# Reshaping a minibinder against a bacterial MIP18 family-like domain

The surface this binder covered was a helix on the target, together with neighbouring proline-containing loops. The target was a bacterial MIP18 family-like domain-containing protein, and the 91-residue minibinder met it with its third and fourth helices.

Target sequence: MSEAAGMPTEDQLRAAIRPIQDPEIHLGILDLGLIYGVQSEPNGTVRVRMTLTSPACPVGPLLQAQVHSALLKLPGVKEAKVELVWDPPWDPRTMATDDIKMELGLL

Starting binder: PRRNLFRRRLAGLSPEEKLEALRELAEEVGFPEELQELFNDAIDQLAEYLKTGRINAETAEEFIEIFVDIAEDYLEERARRRRRRRRRRRR

The predicted pose of the binder on its target:
């Protein structure tokens, strides 16, 4: 009920992001735990706070653009703000799904 | 249109030549200035990494394809929005 009228729900925002993979390791960014937050705002803006597996990732801007493009396709979205954040530092042991932890050798 | 337009323009180019062409394509697409700067920075980094051997040509091609997909999606969305605006004006 407090959602912006005509804006995607958080589940819909995450569904749009789900196909996107980290381009270096080819694992889904959502399952990796790289998406720290998603939200819709009443004025047609969606916001994503995300991080990268490493600050040295040479294609971080490409990943941001992929998220931006995917969100812009959603009905009701006029603008997308994809913010890169480093706090908290990404920690796959607490942030990734169990399947991803297996892929990374952490289980 | 559409989806293959940029791929056709890039066909036959080396990865280094594709990266240079992507600068021109980004300007043609008309990305928001902030996104334009991010893409230009990414192109510069990829070109440097390819030149110094930190990534190989196959990896560079993968990143180039992502850029092209984003650019084509952006053009399709702009065209879709222009068609909606034109329909409203005719009412």
């Amino acid at each position: 009920m407090s959602e912006a009228a005509g804006m995607p729900t958080e589940d819909q925002l995450r569904a749009a992001i789900r196909p996107i993979q980290d381009p270096e390791i080819h694992l889904g960014i959502l399952d990796l735990g790289l998406i720290y937050g998603v939200q819709s705002e009443p004025n047609g803006t969606v916001r994503v706070r995300m991080t990268l597996t490493s600050p040295a990732c040479p294609v971080g801007p490409l990943l941001q653009a992929q998220v931006h493009s995917a969100l812009l396709k959603l009905p009701g979205v006029k603008e997308a703000k994809v913010e890169l954040v480093w706090d908290p530092p990404w920690d796959p042991r607490t942030m990734a799904t169990d399947d991803i932890k297996m892929e990374l050798g952490l289980l | 249109p559409r989806r293959n337009l940029f791929r056709r323009r890039l066909a036959g180019l080396s990865p280094e030549e594709k990266l240079e062409a992507l600068r021109e394509l980004a300007e043609e697409v008309g990305f928001p200035e902030e996104l334009q700067e991010l893409f230009n920075d990414a192109i510069d980094q990829l070109a440097e990494y390819l030149k110094t051997g930190r990534i190989n040509a196959e990896t560079a091609e993968e990143f180039i394809e992502i850029f092209v997909d984003i650019a084509e999606d952006y053009l399709e969305e702009r065209a879709r929005r222009r068609r909606r605006r034109r329909r409203r004006r005719r009412r």

All structures and effects on binding were computed, with nothing measured in the laboratory. Substitutions always refer to the binder, and each mutant was built on and compared with the best design so far.

## Ile66Met

We began with Ile66Met in helix 4, where isoleucine lay against target Leu62 and Gln66. The predicted call was much stronger binding. Methionine kept both neighbours and also met target Pro23, so its longer reach probably helped. This became the best design so far.

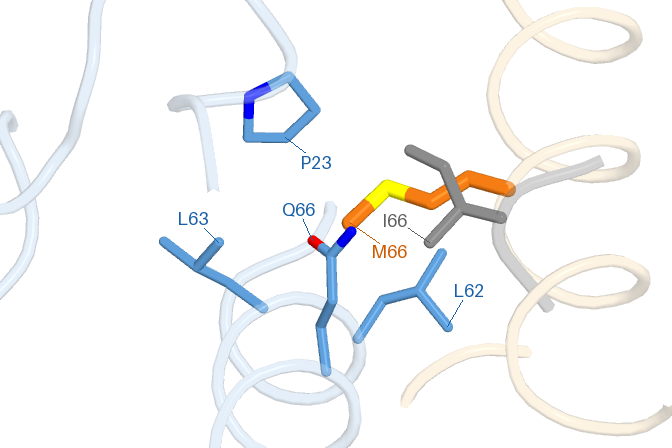
Ile66Met beside target Pro23, Leu62, Leu63 and Gln66, with the old side chain gray, the new one orange and target residues blue. The close-ups each come from a single predicted structure, whose polar contacts are dashed; the description keeps to bonds found in a majority of the models.

## Glu77Leu

Glu77, further along helix 4, had no lasting contact with the target. With Glu77Leu, predicted affinity was neither gained nor lost. Leucine reached target Leu72 and Lys73, but these peripheral contacts apparently added little, and glutamate stayed.

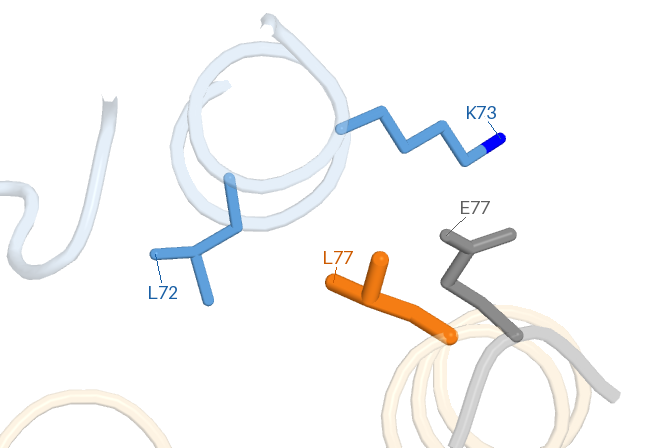
Glu77Leu with target Leu72 and Lys73.

## Arg78Lys

Next door, Arg78 also stood clear of the target. When Arg78Lys was introduced, predicted binding weakened. Lysine made no contact either, leaving the loss unexplained. Arginine was retained.

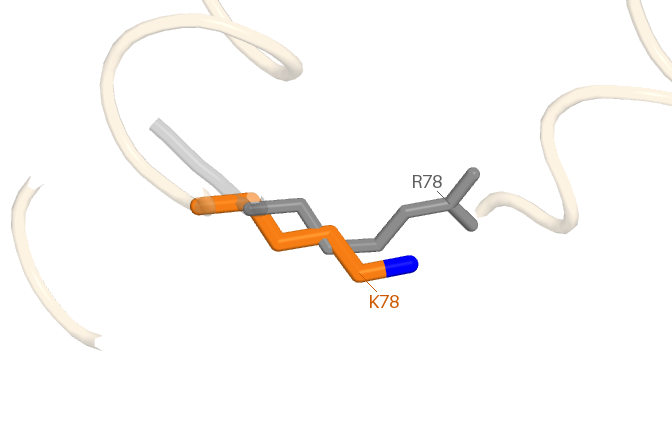
Arg78Lys, with no target residue near enough to draw.

## Ala26Ser and Glu77Leu

This mutant paired Ala26Ser in helix 2 with Glu77Leu, where neither original residue engaged the target. The computed result was a loss, and the pair was dropped. Leucine again met target Leu72 and Lys73, while binder Leu38 and Gln45 lost contacts. Since Glu77Leu alone had been neutral, suspicion fell on serine, perhaps acting through the fold, though it was never tried alone.

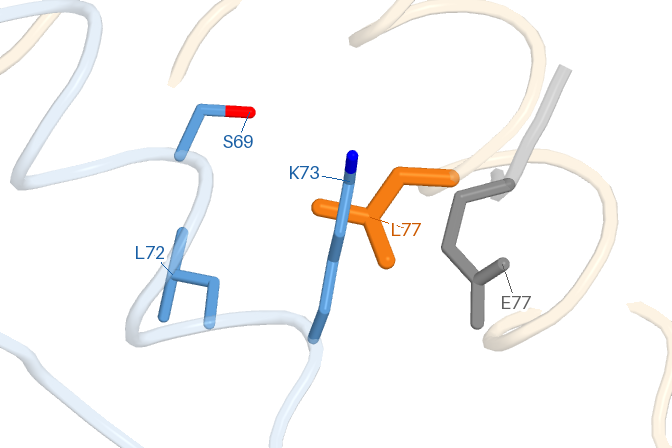
Glu77Leu with target Ser69, Leu72 and Lys73.

## Asp41Ala and Gln45Asn

Then came Asp41Ala and Gln45Asn in helix 3. Aspartate had touched target Pro61, and glutamine both Pro58 and Pro61. The prediction was enhanced binding. Alanine stayed on Pro61, while asparagine rested against Pro58 and hydrogen-bonded to its backbone. That bond may have helped, as may removing a charge beside a nonpolar ring, but the two could not be separated. Both were carried forward.

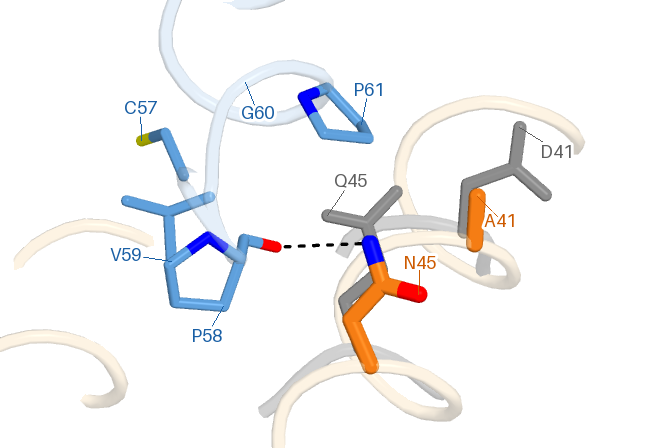
Gln45Asn and Asp41Ala along target Cys57 to Pro61.

## Leu35Phe

Leu35, in helix 3, sat against target Ala65. As a result of Leu35Phe, much predicted affinity was lost. The ring added contact with target His68, but binder Phe39 came away from target Leu62, suggesting that the bulk disturbed nearby packing. Leucine stayed.

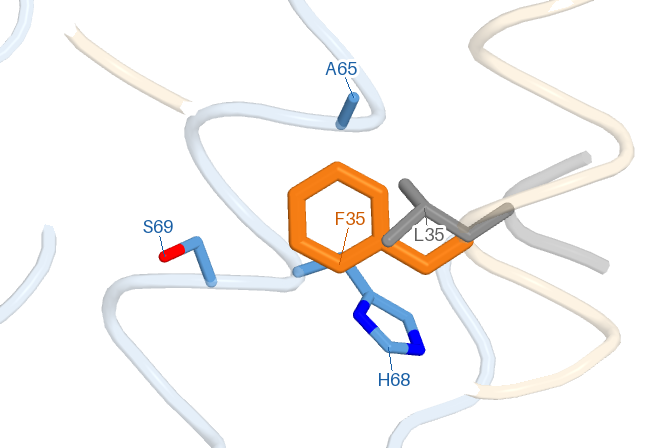
Leu35Phe with target Ala65, His68 and Ser69.

## Ala41Lys and Ile70Met

Ala41 touched target Pro61, and Ile70 in helix 4 covered target Leu62, Ala65 and Gln66. When Ala41Lys and Ile70Met went in together, modelled binding weakened sharply. Both new residues kept the same partners, so the contacts offered no explanation. Neither could be singled out, and neither was kept.

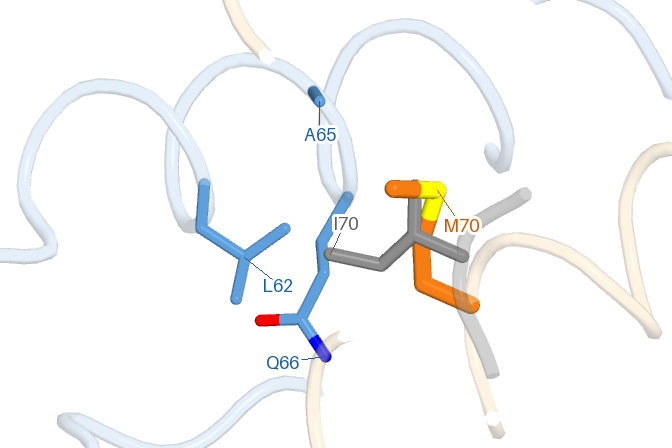
Ile70Met with target Leu62, Ala65 and Gln66.

## Glu72Asp

Glu72Asp shortened a helix 4 side chain that lay outside the interface. The computed result was parity with the best design so far. Aspartate kept the charge and also missed the target, which probably explained the indifference. It was not adopted.

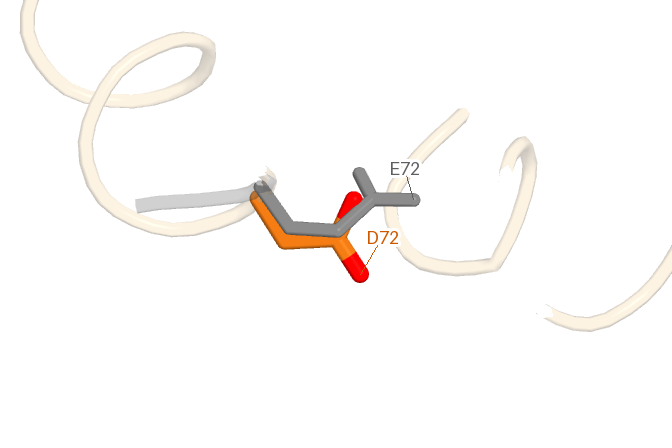
Glu72Asp, with no target residue within drawing range.

## Leu38Ala

We next looked at Leu38Ala in helix 3, where leucine spanned target Pro61, Gln64 and Ala65. The predicted call was greatly reduced binding. Alanine reached only Pro61, and binder Glu34 lost its salt bridge to target Lys81. A methyl group seemed too small to cover this part of the target helix, and leucine remained.

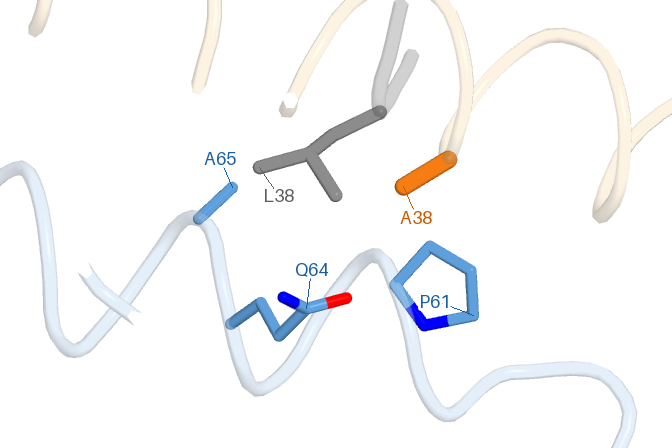
Leu38Ala with target Pro61, Gln64 and Ala65.

## Tyr49His and Tyr74Trp

Tyr49, in helix 3, leaned on target Pro58 and hydrogen-bonded to the backbone of target Ala56. Tyr74, in helix 4, only grazed target Ser69 and Leu72. With Tyr49His and Tyr74Trp, predicted affinity fell. Histidine kept Pro58 but lost the hydrogen bond, while tryptophan remained marginal. The missing bond was a plausible cause, though neither change was isolated. Both tyrosines stayed.

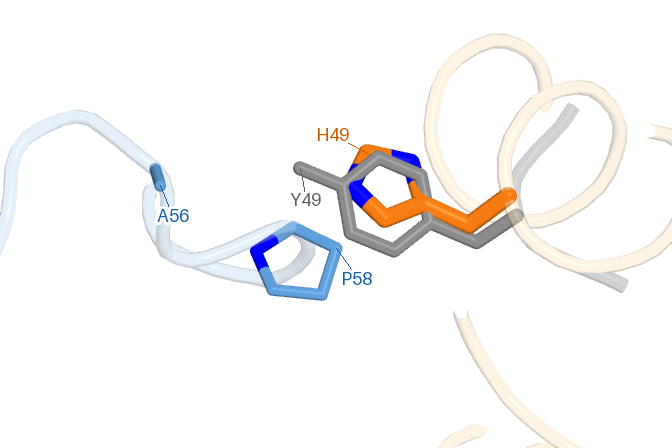
Tyr49His with target Ala56 and Pro58.

## Leu38Ser

Leu38Ser returned to the leucine covering target Pro61, Gln64 and Ala65. Once it was introduced, predicted binding was far weaker. Like alanine, serine held only Pro61, and the salt bridge to target Lys81 disappeared. A hydroxyl apparently could not replace nonpolar bulk, so the mutant was set aside.

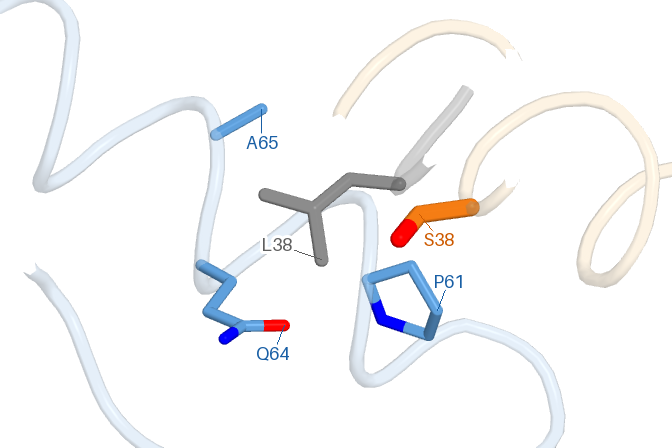
Leu38Ser with target Pro61, Gln64 and Ala65.

## Met66Tyr

In the best design so far, Met66 touched target Pro23, Leu62 and Leu63. For Met66Tyr, the computed result was a gain. Tyrosine lay among target Pro23, Val59, Leu62 and Gln66, and hydrogen-bonded to Gln66 and the backbone of Leu63. Its ring probably filled the space between loop and helix while its hydroxyl found polar partners. It was carried forward.

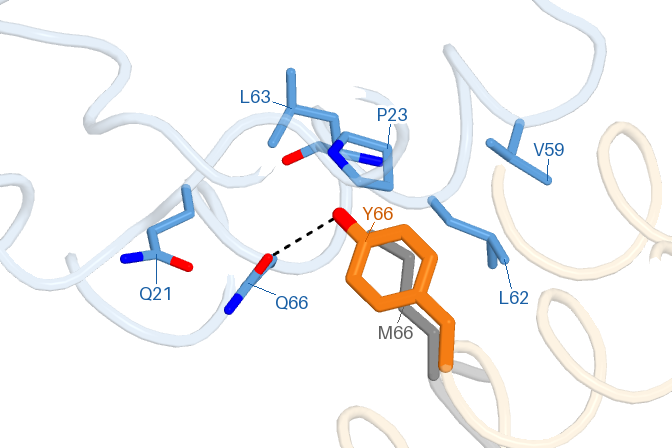
Met66Tyr among target Gln21, Pro23, Val59, Leu62, Leu63 and Gln66.

## Leu38Ser and Tyr66Pro

Leu38Ser and Tyr66Pro replaced both the leucine over target Pro61, Gln64 and Ala65 and that hydrogen-bonding tyrosine. The prediction was far poorer binding. Serine touched only Ala65, while proline kept target Leu62 and Gln66 without the hydrogen bonds. Serine had already been costly alone, and proline, which lacks a backbone NH, may also have strained helix 4. Both were discarded.

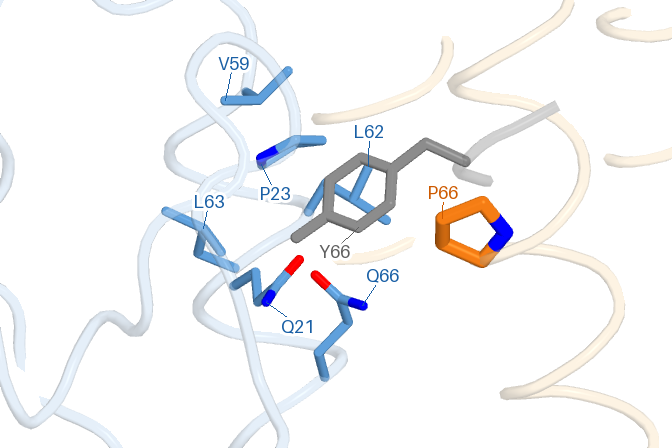
Tyr66Pro with target Pro23, Val59, Leu62, Leu63 and Gln66.

## Phe63Arg and Tyr66Pro

Phe63, in helix 4, rested on target Glu24, Pro58 and Val59, beside the site that Tyr66 filled. As a result of Phe63Arg and Tyr66Pro, predicted affinity dropped steeply. Arginine formed a salt bridge with Glu24 but left Pro58, and proline again made no hydrogen bonds. The new charge pair apparently could not offset losing both rings, though the blame could not be divided. Neither change was kept.

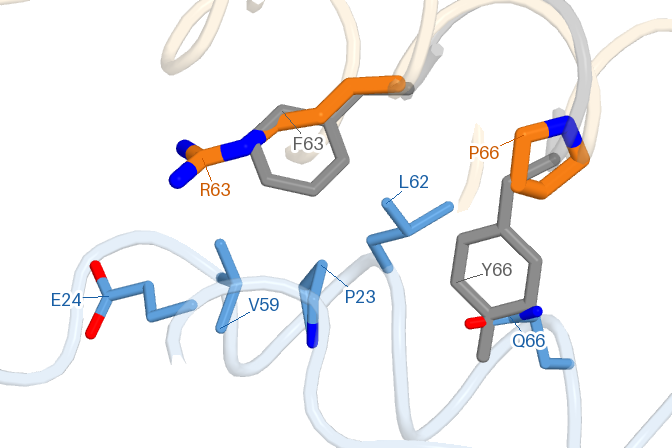
Tyr66Pro and Phe63Arg near target Pro23, Glu24, Val59, Leu62 and Gln66, with the old binder laid onto the new pose.

## Ile70Ala

Ile70 lay across target Leu62, Ala65 and Gln66. When Ile70Ala was introduced, modelled binding weakened greatly. Alanine only brushed Gln66, probably leaving a hollow in the middle of the interface. Isoleucine stayed.

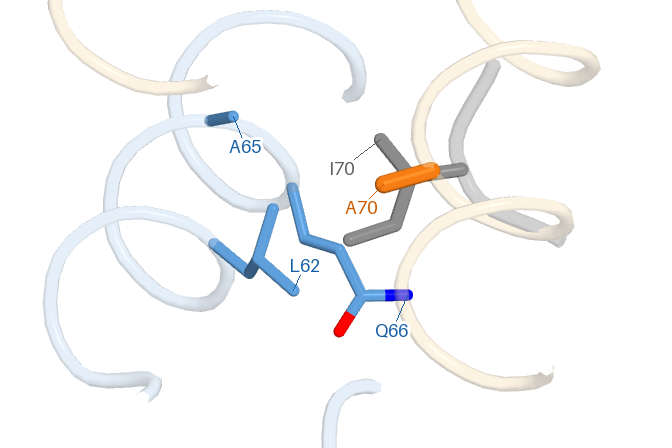
Ile70Ala with target Leu62, Ala65 and Gln66.

## Phe67Leu

Phe67, in helix 4, touched target Leu62. For Phe67Leu, the computed result was a large loss. Leucine still met Leu62, but binder Phe39 lost target Leu62 and Ala65, and binder Leu38 lost target Pro61. The ring may have braced helix 3 in position, and it was retained.

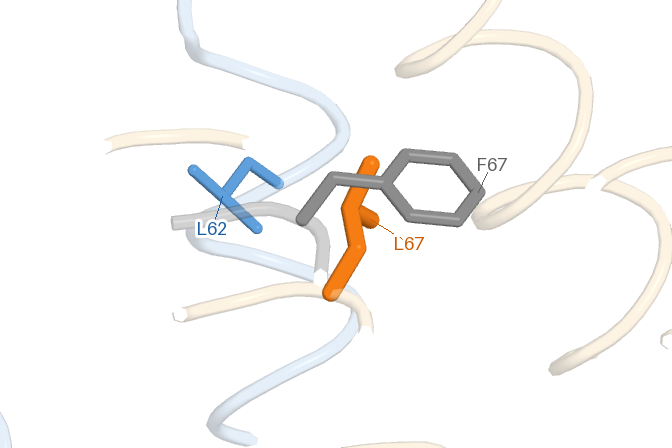
Phe67Leu with target Leu62.

## Ile43Val and Tyr66Pro

We also looked at Ile43Val, at a helix 3 position away from the target, together with Tyr66Pro, which replaced the ring between target Pro23 and Gln66. The predicted call was much weaker binding. Valine made no contact, and proline reached only target Leu62. Proline was the likelier cause, since every mutant carrying it fared badly, but it was never tested alone. The pair was dropped.

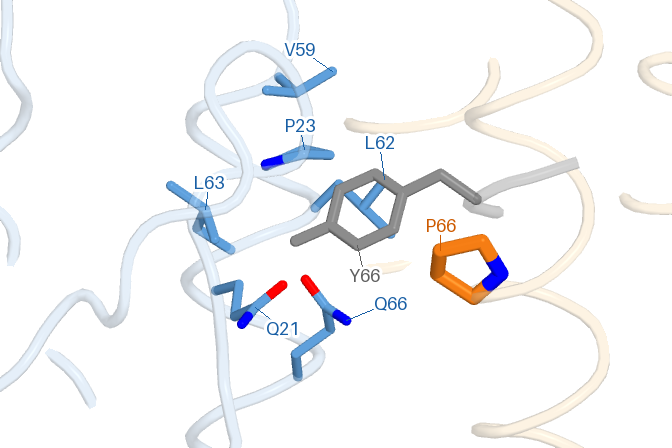
Tyr66Pro with target Gln21, Pro23, Val59, Leu62, Leu63 and Gln66.

## The resulting design

The best design overall carried Asp41Ala, Gln45Asn and Ile66Tyr, the last reached by way of methionine. Its predicted binding was far better than that of the start, and its interface was modelled with confidence.

Final binder: PRRNLFRRRLAGLSPEEKLEALRELAEEVGFPEELQELFNAAIDNLAEYLKTGRINAETAEEFIEYFVDIAEDYLEERARRRRRRRRRRRR

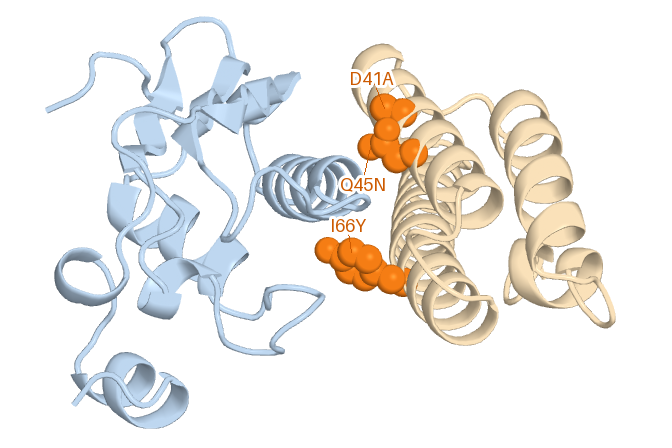
The whole final complex, with the target pale blue, the binder pale orange and side chains that differ from the start as orange spheres.

## What this target wanted

The predictions favored close nonpolar coverage of target Pro61, Leu62 and Ala65. On the binder, that meant leucines at 35 and 38, phenylalanine at 67 and isoleucine at 70, alongside Phe39, which was never varied. At binder position 66, they favored a long side chain reaching target Pro23, best of all a tyrosine that also hydrogen-bonded to the target helix.

Around target Pro58 and Pro61, they favored binder Ala41 and Asn45 as a pair. They also supported keeping binder Tyr49 and Phe63, although that evidence came only from double mutants.

The things to avoid, by these predictions, were shrinking binder residues 38, 67 or 70, putting phenylalanine at 35, and probably proline at 66. Extra contacts at the edge brought no predicted reward, and even a conservative change off the interface, Arg78Lys, could carry a cost.